Biochemist: The target is a CdiI immunity protein domain-containing protein from Actinomycetes, possibly just one domain of it.

Its sequence is: MTADPRAELLAVFDDLRALLSQPDNDFSWSSWFGADDALAEVDEISAAIRAARTAADLPKFEIRSLFVPTGPVQEVSLSSGWGARFLTLADRCDAALEATS

The starting binder, a nanobody, is: QVQLQESGGGLVQAGGSLRLSCAASERTSSIQAVGWFRQAPGREREFLAQINYVLNRAYYAESVKDRTTISRDNAKNTVYLEMNNLNADDTGIYFCAAKLIPEGPGEPYPYYWGQGTQVTVSS

Predicted complex (target, then binder):
């Protein structure tokens, strides 16, 4: 059975949301003001992924911008101690996006 | 260093609307994001909305998303917050904040807060 790329993107974003919700995150090294700011962005993108009817509807630029090297997720992950989880999430995200093309 | 000045607060009737301004000093080319926050007496500061200058996108707290708009006017170096259908729970001091591009690698993002503007909603 071929995995549903949209479902996998949503799973990646669920895991990201859980990590960003942890109380000990350090947002000083990112463009985010704090957890609420980061979660507002993640939740908006998740809603757009959920609403997409085709691959063309996916918010691919916004998804990639979150996960780029030295992007906001990587910076928070390093300053907060979950850099290895970021690498796993980024790999899953890239694979899911590749599967939509 | 950037300085931020909020304006547009004051007394508003329940059911009314507000439009706040956050004016940045002189040049804003290093700003990454501007956020709006509020604080009621005895409560923690609450995130309302942010505008990301790199993505040119706005994000909102779920509790206010349906009645709030954040926007920017690059020519005036100003970010606006509009909020409709105000009620007593919207009373508080409203702050803007900016996060700037770091000066170099391995440095934190500088951020600055405005002084705040009071909004009071009466019935």
């Amino acid at each position: 059975m071929t995995a549903d790329p949209r479902a996998e993107l949503l799973a990646v974003f669920d895991d990201l949301r859980a990590l960003l919700s942890q109380p000990d995150n350090d947002f000083s090294w990112s463009s985010w003001f704090g957890a609420d700011d980061a979660l507002a962005e993640v939740d908006e993108i998740s809603a757009a992924i959920r609403a997409a009817r085709t691959a063309a509807d996916l918010p691919k630029f916004e998804i990639r911008s979150l996960f780029v090297p030295t992007g906001p997720v990587q910076e928070v992950s390093l300053s907060s101690g979950w850099g290895a989880r970021f690498l796993t999430l980024a790999d899953r995200c890239d694979a899911a996006l590749e599967a939509t093309s | 260093q950037v300085q931020l000045q909020e304006s547009g607060g004051g007394l508003v009737q329940a059911g009314g609307s507000l439009r706040l301004s956050c004016a940045a000093s002189e040049r804003t080319s290093s700003i990454q994001a501007v956020g709006w926050f509020r604080q009621a007496p005895g409560r923690e500061r609450e995130f309302l909305a942010q505008i990301n200058y790199v993505l040119n996108r706005a994000y909102y707290a779920e509790s206010v998303k349906d009645r709030t708009t954040i926007s920017r006017d690059n020519a005036k170096n100003t970010v606006y917050l509009e909020m409709n259908n105000l009620n007593a729970d919207d009373t508080g001091i409203y702050f803007c904040a900016a996060k700037l591009i770091p000066e170099g690698p391995g440095e934190p993002y500088p951020y600055y807060w405005g002084q705040g503007t009071q909004v009071t909603v009466s019935s």

Where is the site?

Structural biologist: It spans a target loop from Phe27 to Phe33 and helical residues including Asp37, Glu41, Glu44 and Glu62. The binder's CDR3 meets the loop, and CDR2 meets the acidic helices. Numbering runs sequentially along each chain, without an antibody scheme. All structures and binding effects here are computed rather than measured.

Biochemist: What do K99S and Y109S do in CDR3?

Structural biologist: Predicted affinity falls, and the starting design remains the incumbent. Binder Lys99 hydrogen-bonds to the backbone of target Phe27, Ser30 and Trp32, while binder Tyr109 lies against target Trp29, Ser30 and Ser31. Serines are probably too short to replace them, though this mutant has no reliable pose.

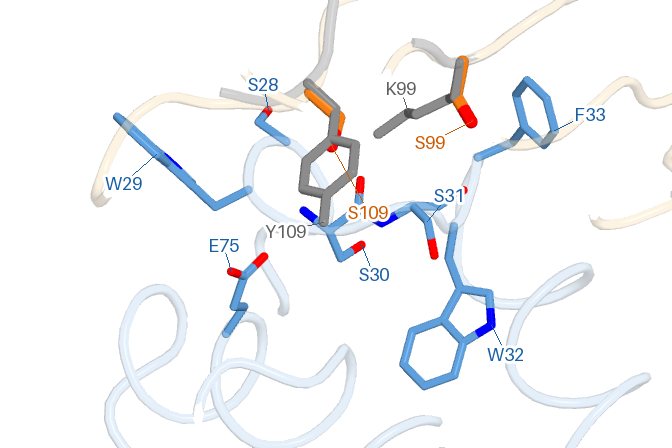
K99S and Y109S laid onto the earlier pose near target Ser28 to Phe33, with old side chains gray, new ones orange and target residues blue. The close-ups each come from a single predicted structure, whose polar contacts are dashed; the discussion ignores those that don't recur across predictions.

Biochemist: And G35A in CDR1 with Y59H in CDR2?

Structural biologist: Predicted affinity rises sharply, making this the incumbent. Ala35 adds a methyl against target Phe33, which glycine only grazed. His59 keeps tyrosine's packing on target Ala40 and Glu41 and adds hydrogen bonds to Asp37, including its backbone. Binder Gln50 and Tyr60 also gain hydrogen bonds, while salt bridges to target Glu44 and Glu62 disappear. Either mutation could supply the gain.

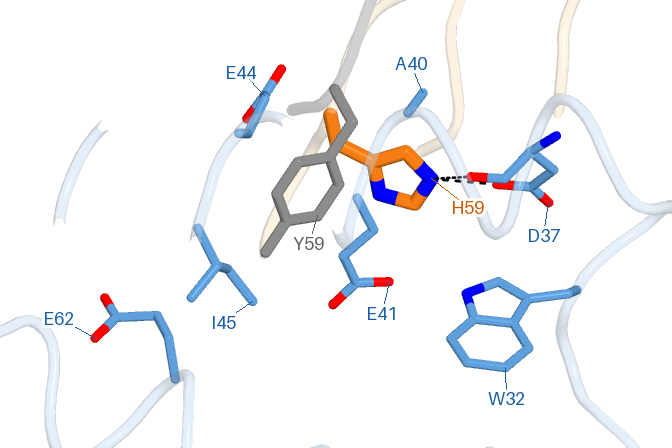
Y59H with target residues including Asp37, Ala40, Glu41 and Glu44.

Biochemist: What about A35Y?

Structural biologist: It brings a large fall in predicted affinity. Ala35 already touches target Phe33, so I infer there is no room for a ring, but the mutant cannot be placed with confidence.

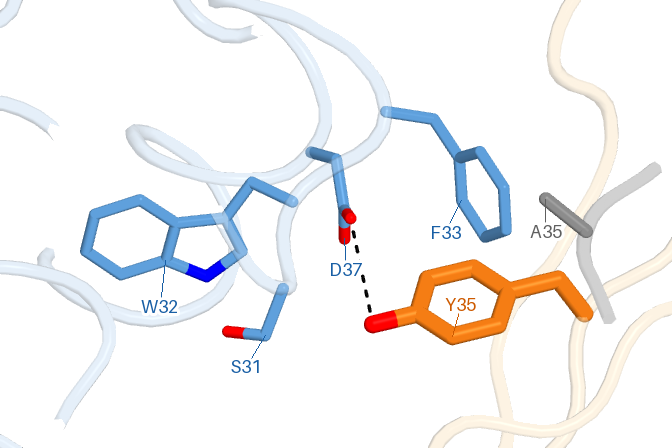
A35Y beside target Ser31, Trp32, Phe33 and Asp37.

Biochemist: How do R57P, K99R and Y109R fare together?

Structural biologist: Predicted affinity falls steeply, and no dependable pose emerges. Proline cannot keep the incumbent's salt bridge from Arg57 to target Glu41, and arginine's broad tip may not fit where Lys99 meets the target backbone. The three effects cannot be separated here.

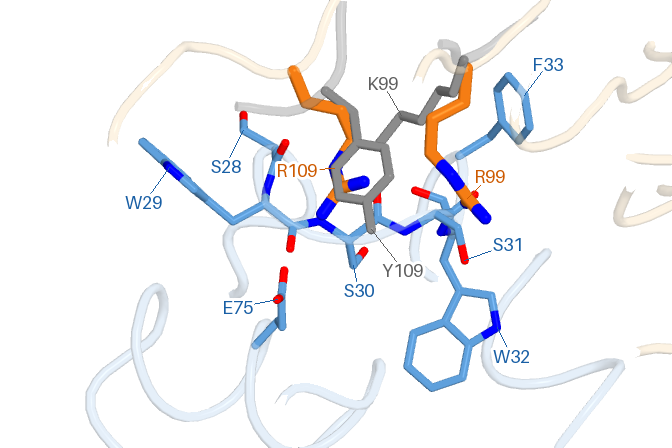
K99R and Y109R laid onto the earlier pose, with target Ser28 to Phe33 and Glu75.

Biochemist: What happens with H59Y and Y109K?

Structural biologist: This mutant falls far below the incumbent in predicted affinity. Lys109 keeps tyrosine's contacts with the target loop. Tyr59 hydrogen-bonds to target Glu41 but loses histidine's bonds to Asp37, and the bonds that binder Gln50 and Tyr60 had gained vanish too. That suggests His59 helps seat CDR2, without isolating its effect.

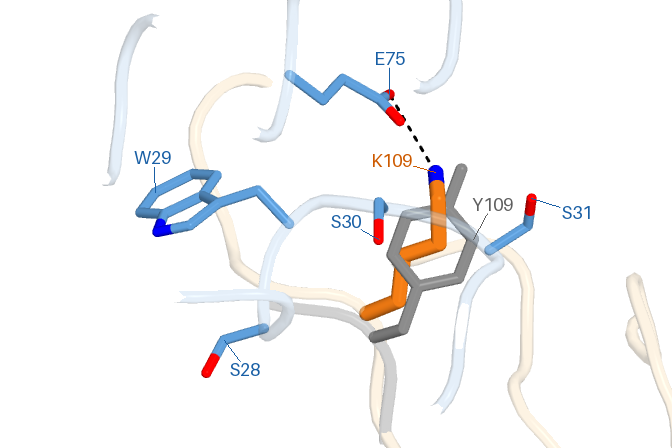
Y109K alongside target Ser28 to Ser31 and Glu75.

Biochemist: And A33K, in the binder's CDR1?

Structural biologist: Predicted affinity falls a long way. Like alanine, lysine touches target Phe33, and it adds a salt bridge to Asp37 and a bond to the Ser31 backbone. However, binder Gln50 loses its own bond to that backbone, and binder His59 loses its bond to the backbone of target Asp37. Lysine may be displacing better-placed partners.

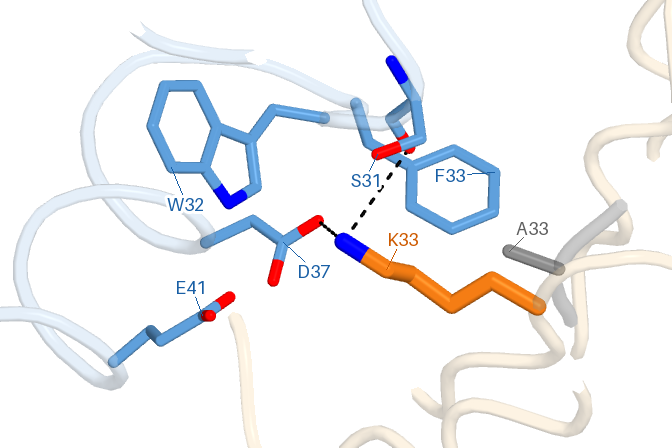
A33K with target Ser31 to Phe33, Asp37 and Glu41.

Biochemist: What does R57L do in CDR2?

Structural biologist: It causes a steep fall in predicted affinity. Arg57 pairs with target Glu41 and rests against Glu62. The leucine mutant's pose is uncertain, but losing a positive charge beside two carboxylates is a plausible cause.

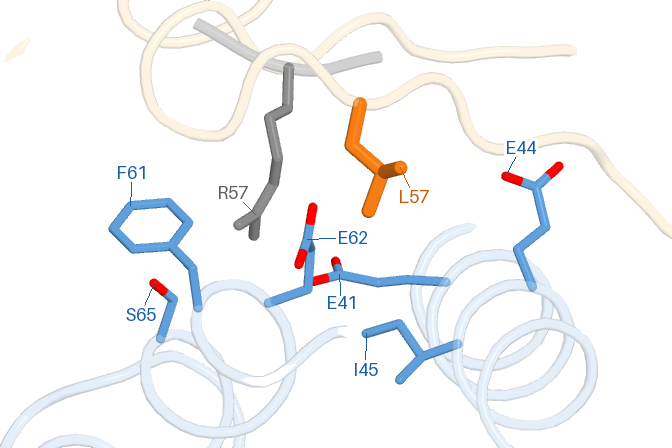
R57L among target residues including Glu41, Phe61, Glu62 and Ser65.

Biochemist: How about Q32Y with Q50F?

Structural biologist: Predicted affinity falls heavily, with no trustworthy pose. Binder Gln32 rests on target Ser31, while binder Gln50 hydrogen-bonds to that serine's backbone and to target Asp37. Phenylalanine can make neither bond, which may explain the loss, although the new tyrosine could contribute.

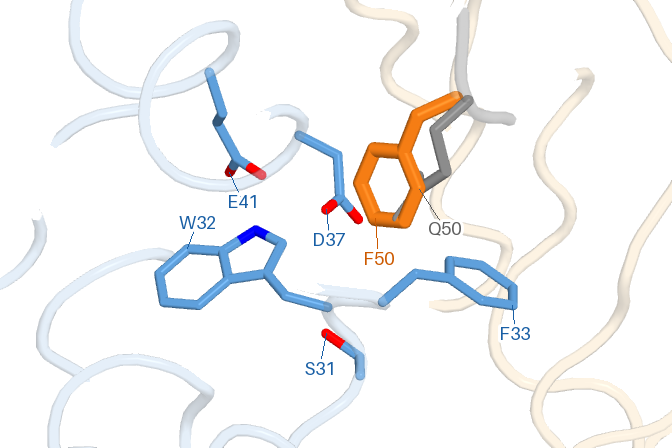
Q50F facing target Ser31 to Phe33, Asp37 and Glu41.

Biochemist: And E107W in CDR3?

Structural biologist: Predicted affinity is essentially unchanged, so the incumbent keeps Glu107. Both side chains only brush target Trp29, which probably explains why such different chemistry matters so little.

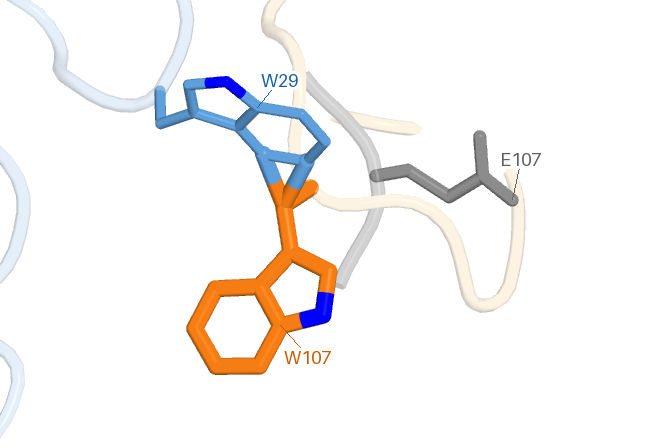
E107W near target Trp29.

Biochemist: What comes of Q50Y and N52Y in CDR2?

Structural biologist: A large fall in predicted affinity. Gln50 bridges target Ser31 and Asp37, whereas Asn52 scarcely reaches Ser31. Two rings may crowd this polar junction, though there is no reliable pose to show it.

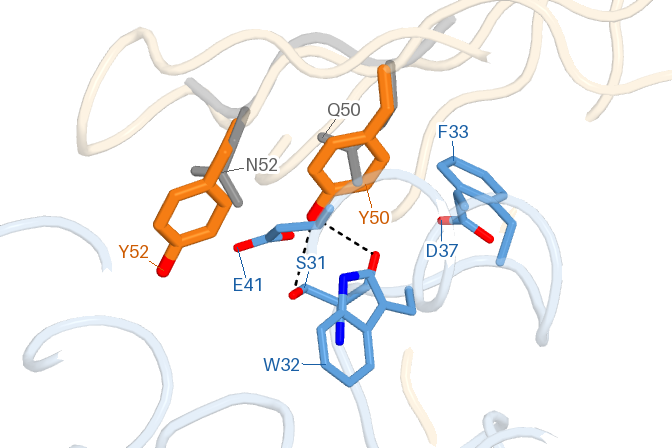
Q50Y and N52Y with target Ser31 to Phe33, Asp37 and Glu41.

Biochemist: And A33Y with Q50N?

Structural biologist: Again predicted affinity falls sharply, and the placement is uncertain. Tyrosine may be too bulky where binder Ala33 meets target Phe33. Asparagine keeps the amide of Gln50 but is one carbon shorter, perhaps too short to span target Ser31 and Asp37.

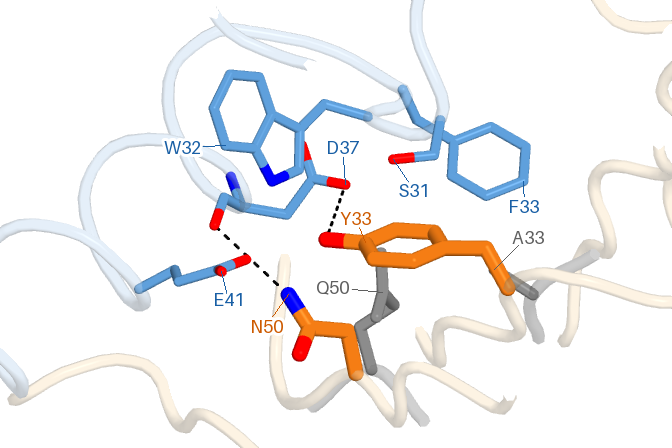
A33Y and Q50N beside target Ser31 to Phe33, Asp37 and Glu41.

Biochemist: What does Y109R do alone?

Structural biologist: Predicted affinity rises, and this mutant becomes the incumbent. Arg109 keeps the backbone-to-backbone bond with target Ser28 and the packing on Trp29 and Ser30. It gives up contact with Ser31 but adds a hydrogen bond to the Trp29 backbone, a possible source of the gain. The earlier triple mutant therefore probably suffers from R57P, K99R or both.

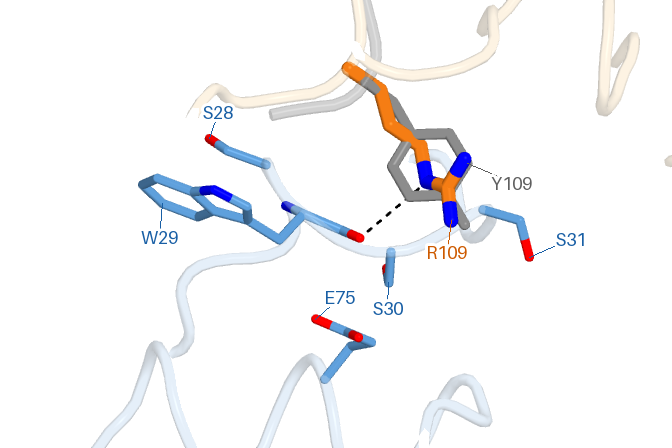
Y109R alongside target Ser28 to Ser31 and Glu75.

Biochemist: How about A35T, R57K and K99I?

Structural biologist: Together they make predicted affinity fall steeply, leaving no credible pose. Isoleucine lacks the amine with which Lys99 binds the target loop, and branched threonine may crowd target Phe33. Lysine at least preserves the charge at binder position 57, but no mutation is isolated.

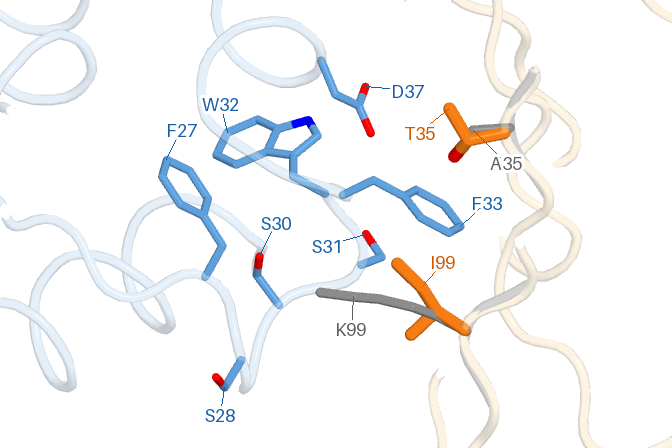
K99I and A35T laid onto the earlier pose, near target residues including Phe27, Ser30, Trp32 and Phe33.

Biochemist: And R57K with R109K?

Structural biologist: Predicted affinity holds about level, and both arginines stay in the incumbent. Lys57 retains the salt bridge to target Glu41 while losing contact with Glu62 and Ser65. Lys109 preserves the bonds to target Ser28 and Trp29 and adds a salt bridge to Glu75. Either positive side chain seems acceptable, at least in this pairing.

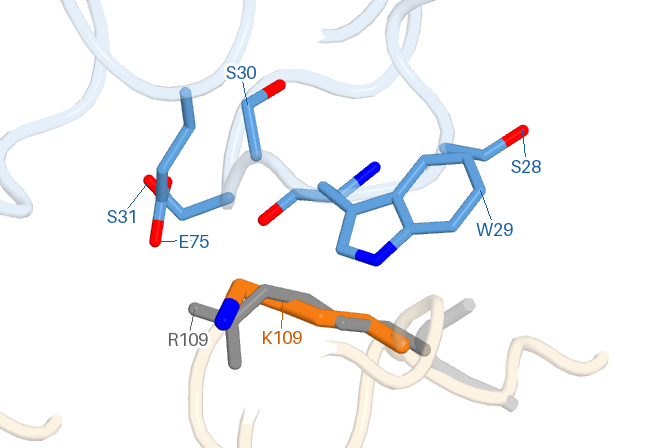
R109K with target Ser28 to Ser31 and Glu75.

Biochemist: What happens with R57S and K99I?

Structural biologist: Predicted affinity falls far below the incumbent's. The pose is unresolved, but serine cannot form a salt bridge with target Glu41, and isoleucine's side chain cannot hydrogen-bond to the target loop. Either loss could be responsible.

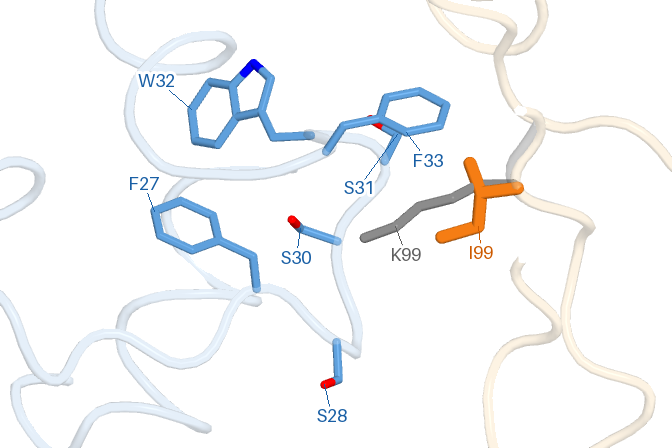
K99I laid onto the earlier pose, beside target residues including Phe27, Ser30 and Trp32.

Biochemist: What about Q32G and A33N in CDR1, with Y111I in CDR3?

Structural biologist: There is a large rise in predicted affinity, and all three enter the incumbent. Binder Asn33 keeps alanine's contact with target Phe33 and also reaches Ser31. Ile111 packs against target Phe33, where tyrosine had no consistent contact. Binder position 32 has none before or after. Enclosing Phe33 more fully may outweigh losses such as the bond from Arg109 to the backbone of target Trp29, but the credit cannot be divided.

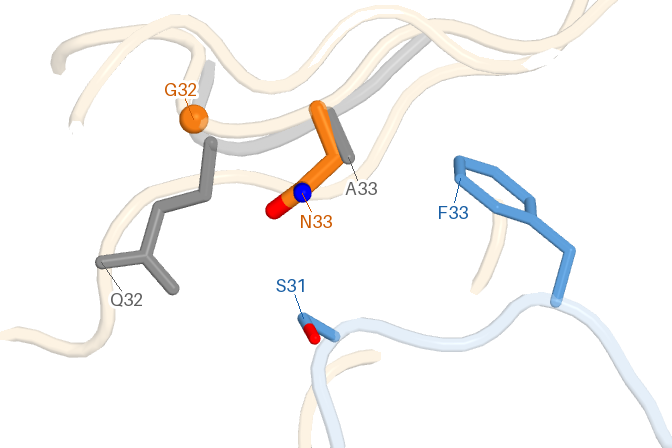
A33N and Q32G near target Ser31 and Phe33.

Biochemist: And Q50W with R109N?

Structural biologist: Predicted affinity falls greatly, and the mutant finds no convincing pose. Tryptophan probably cannot reproduce glutamine's bridge between target Ser31 and Asp37. Asparagine could keep the backbone bond to target Ser28, but may offer Trp29 less surface than arginine does.

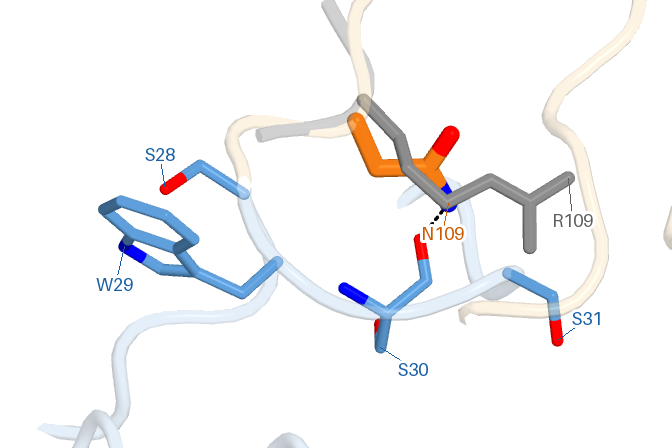
R109N alongside target Ser28 to Ser31.

Biochemist: How do N33S and P108N fare?

Structural biologist: Predicted affinity falls, so the incumbent stands. Binder Ser33 trades packing on target Ser31 for a hydrogen bond to its backbone and still touches Phe33. Asn108 meets target Trp29, as proline does. The contacts do not readily explain this loss.

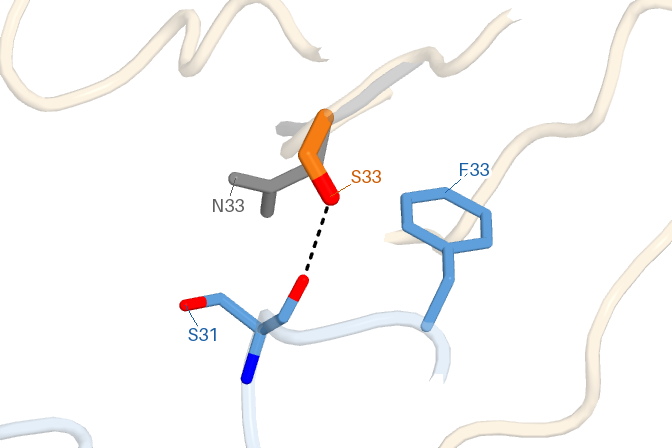
N33S beside target Ser31 and Phe33.

Biochemist: Which design is best overall?

Structural biologist: The one carrying Q32G, A33N, G35A, Y59H, Y109R and Y111I. Its predicted affinity is far above the start's, and its interface is modelled with confidence.

Its sequence is: QVQLQESGGGLVQAGGSLRLSCAASERTSSIGNVAWFRQAPGREREFLAQINYVLNRAHYAESVKDRTTISRDNAKNTVYLEMNNLNADDTGIYFCAAKLIPEGPGEPRPIYWGQGTQVTVSS

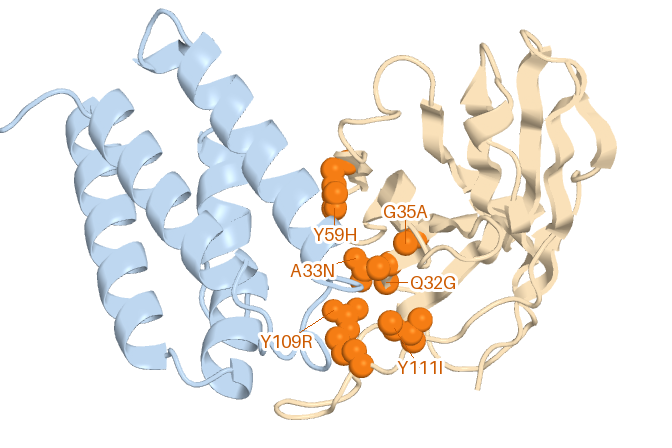
The whole final complex, with the target pale blue, the binder pale orange and side chains that differ from the start as orange spheres.

Biochemist: So what does this target want from a binder?

Structural biologist: The predictions favor a snug enclosure for target Phe33, built from binder Asn33, Ala35, Phe37, Ala97 and Ile111. They also favor hydrogen-bonding partners for the target's loop backbone and Asp37, supplied by binder Lys99, Gln50 and His59. Every mutant replacing one of those three loses predicted affinity, though always alongside other mutations.

Binder position 57 appears to need a positive charge facing target Glu41. At binder position 109, arginine outdoes tyrosine along the target loop, and lysines at both 57 and 109 do about as well as the arginines.

The predictions argue against tyrosine at binder position 35, lysine at 33, leucine at 57 and, less directly, aromatic rings at 50. They favor modest additions around target Phe33 that leave the neighbouring hydrogen bonds in place.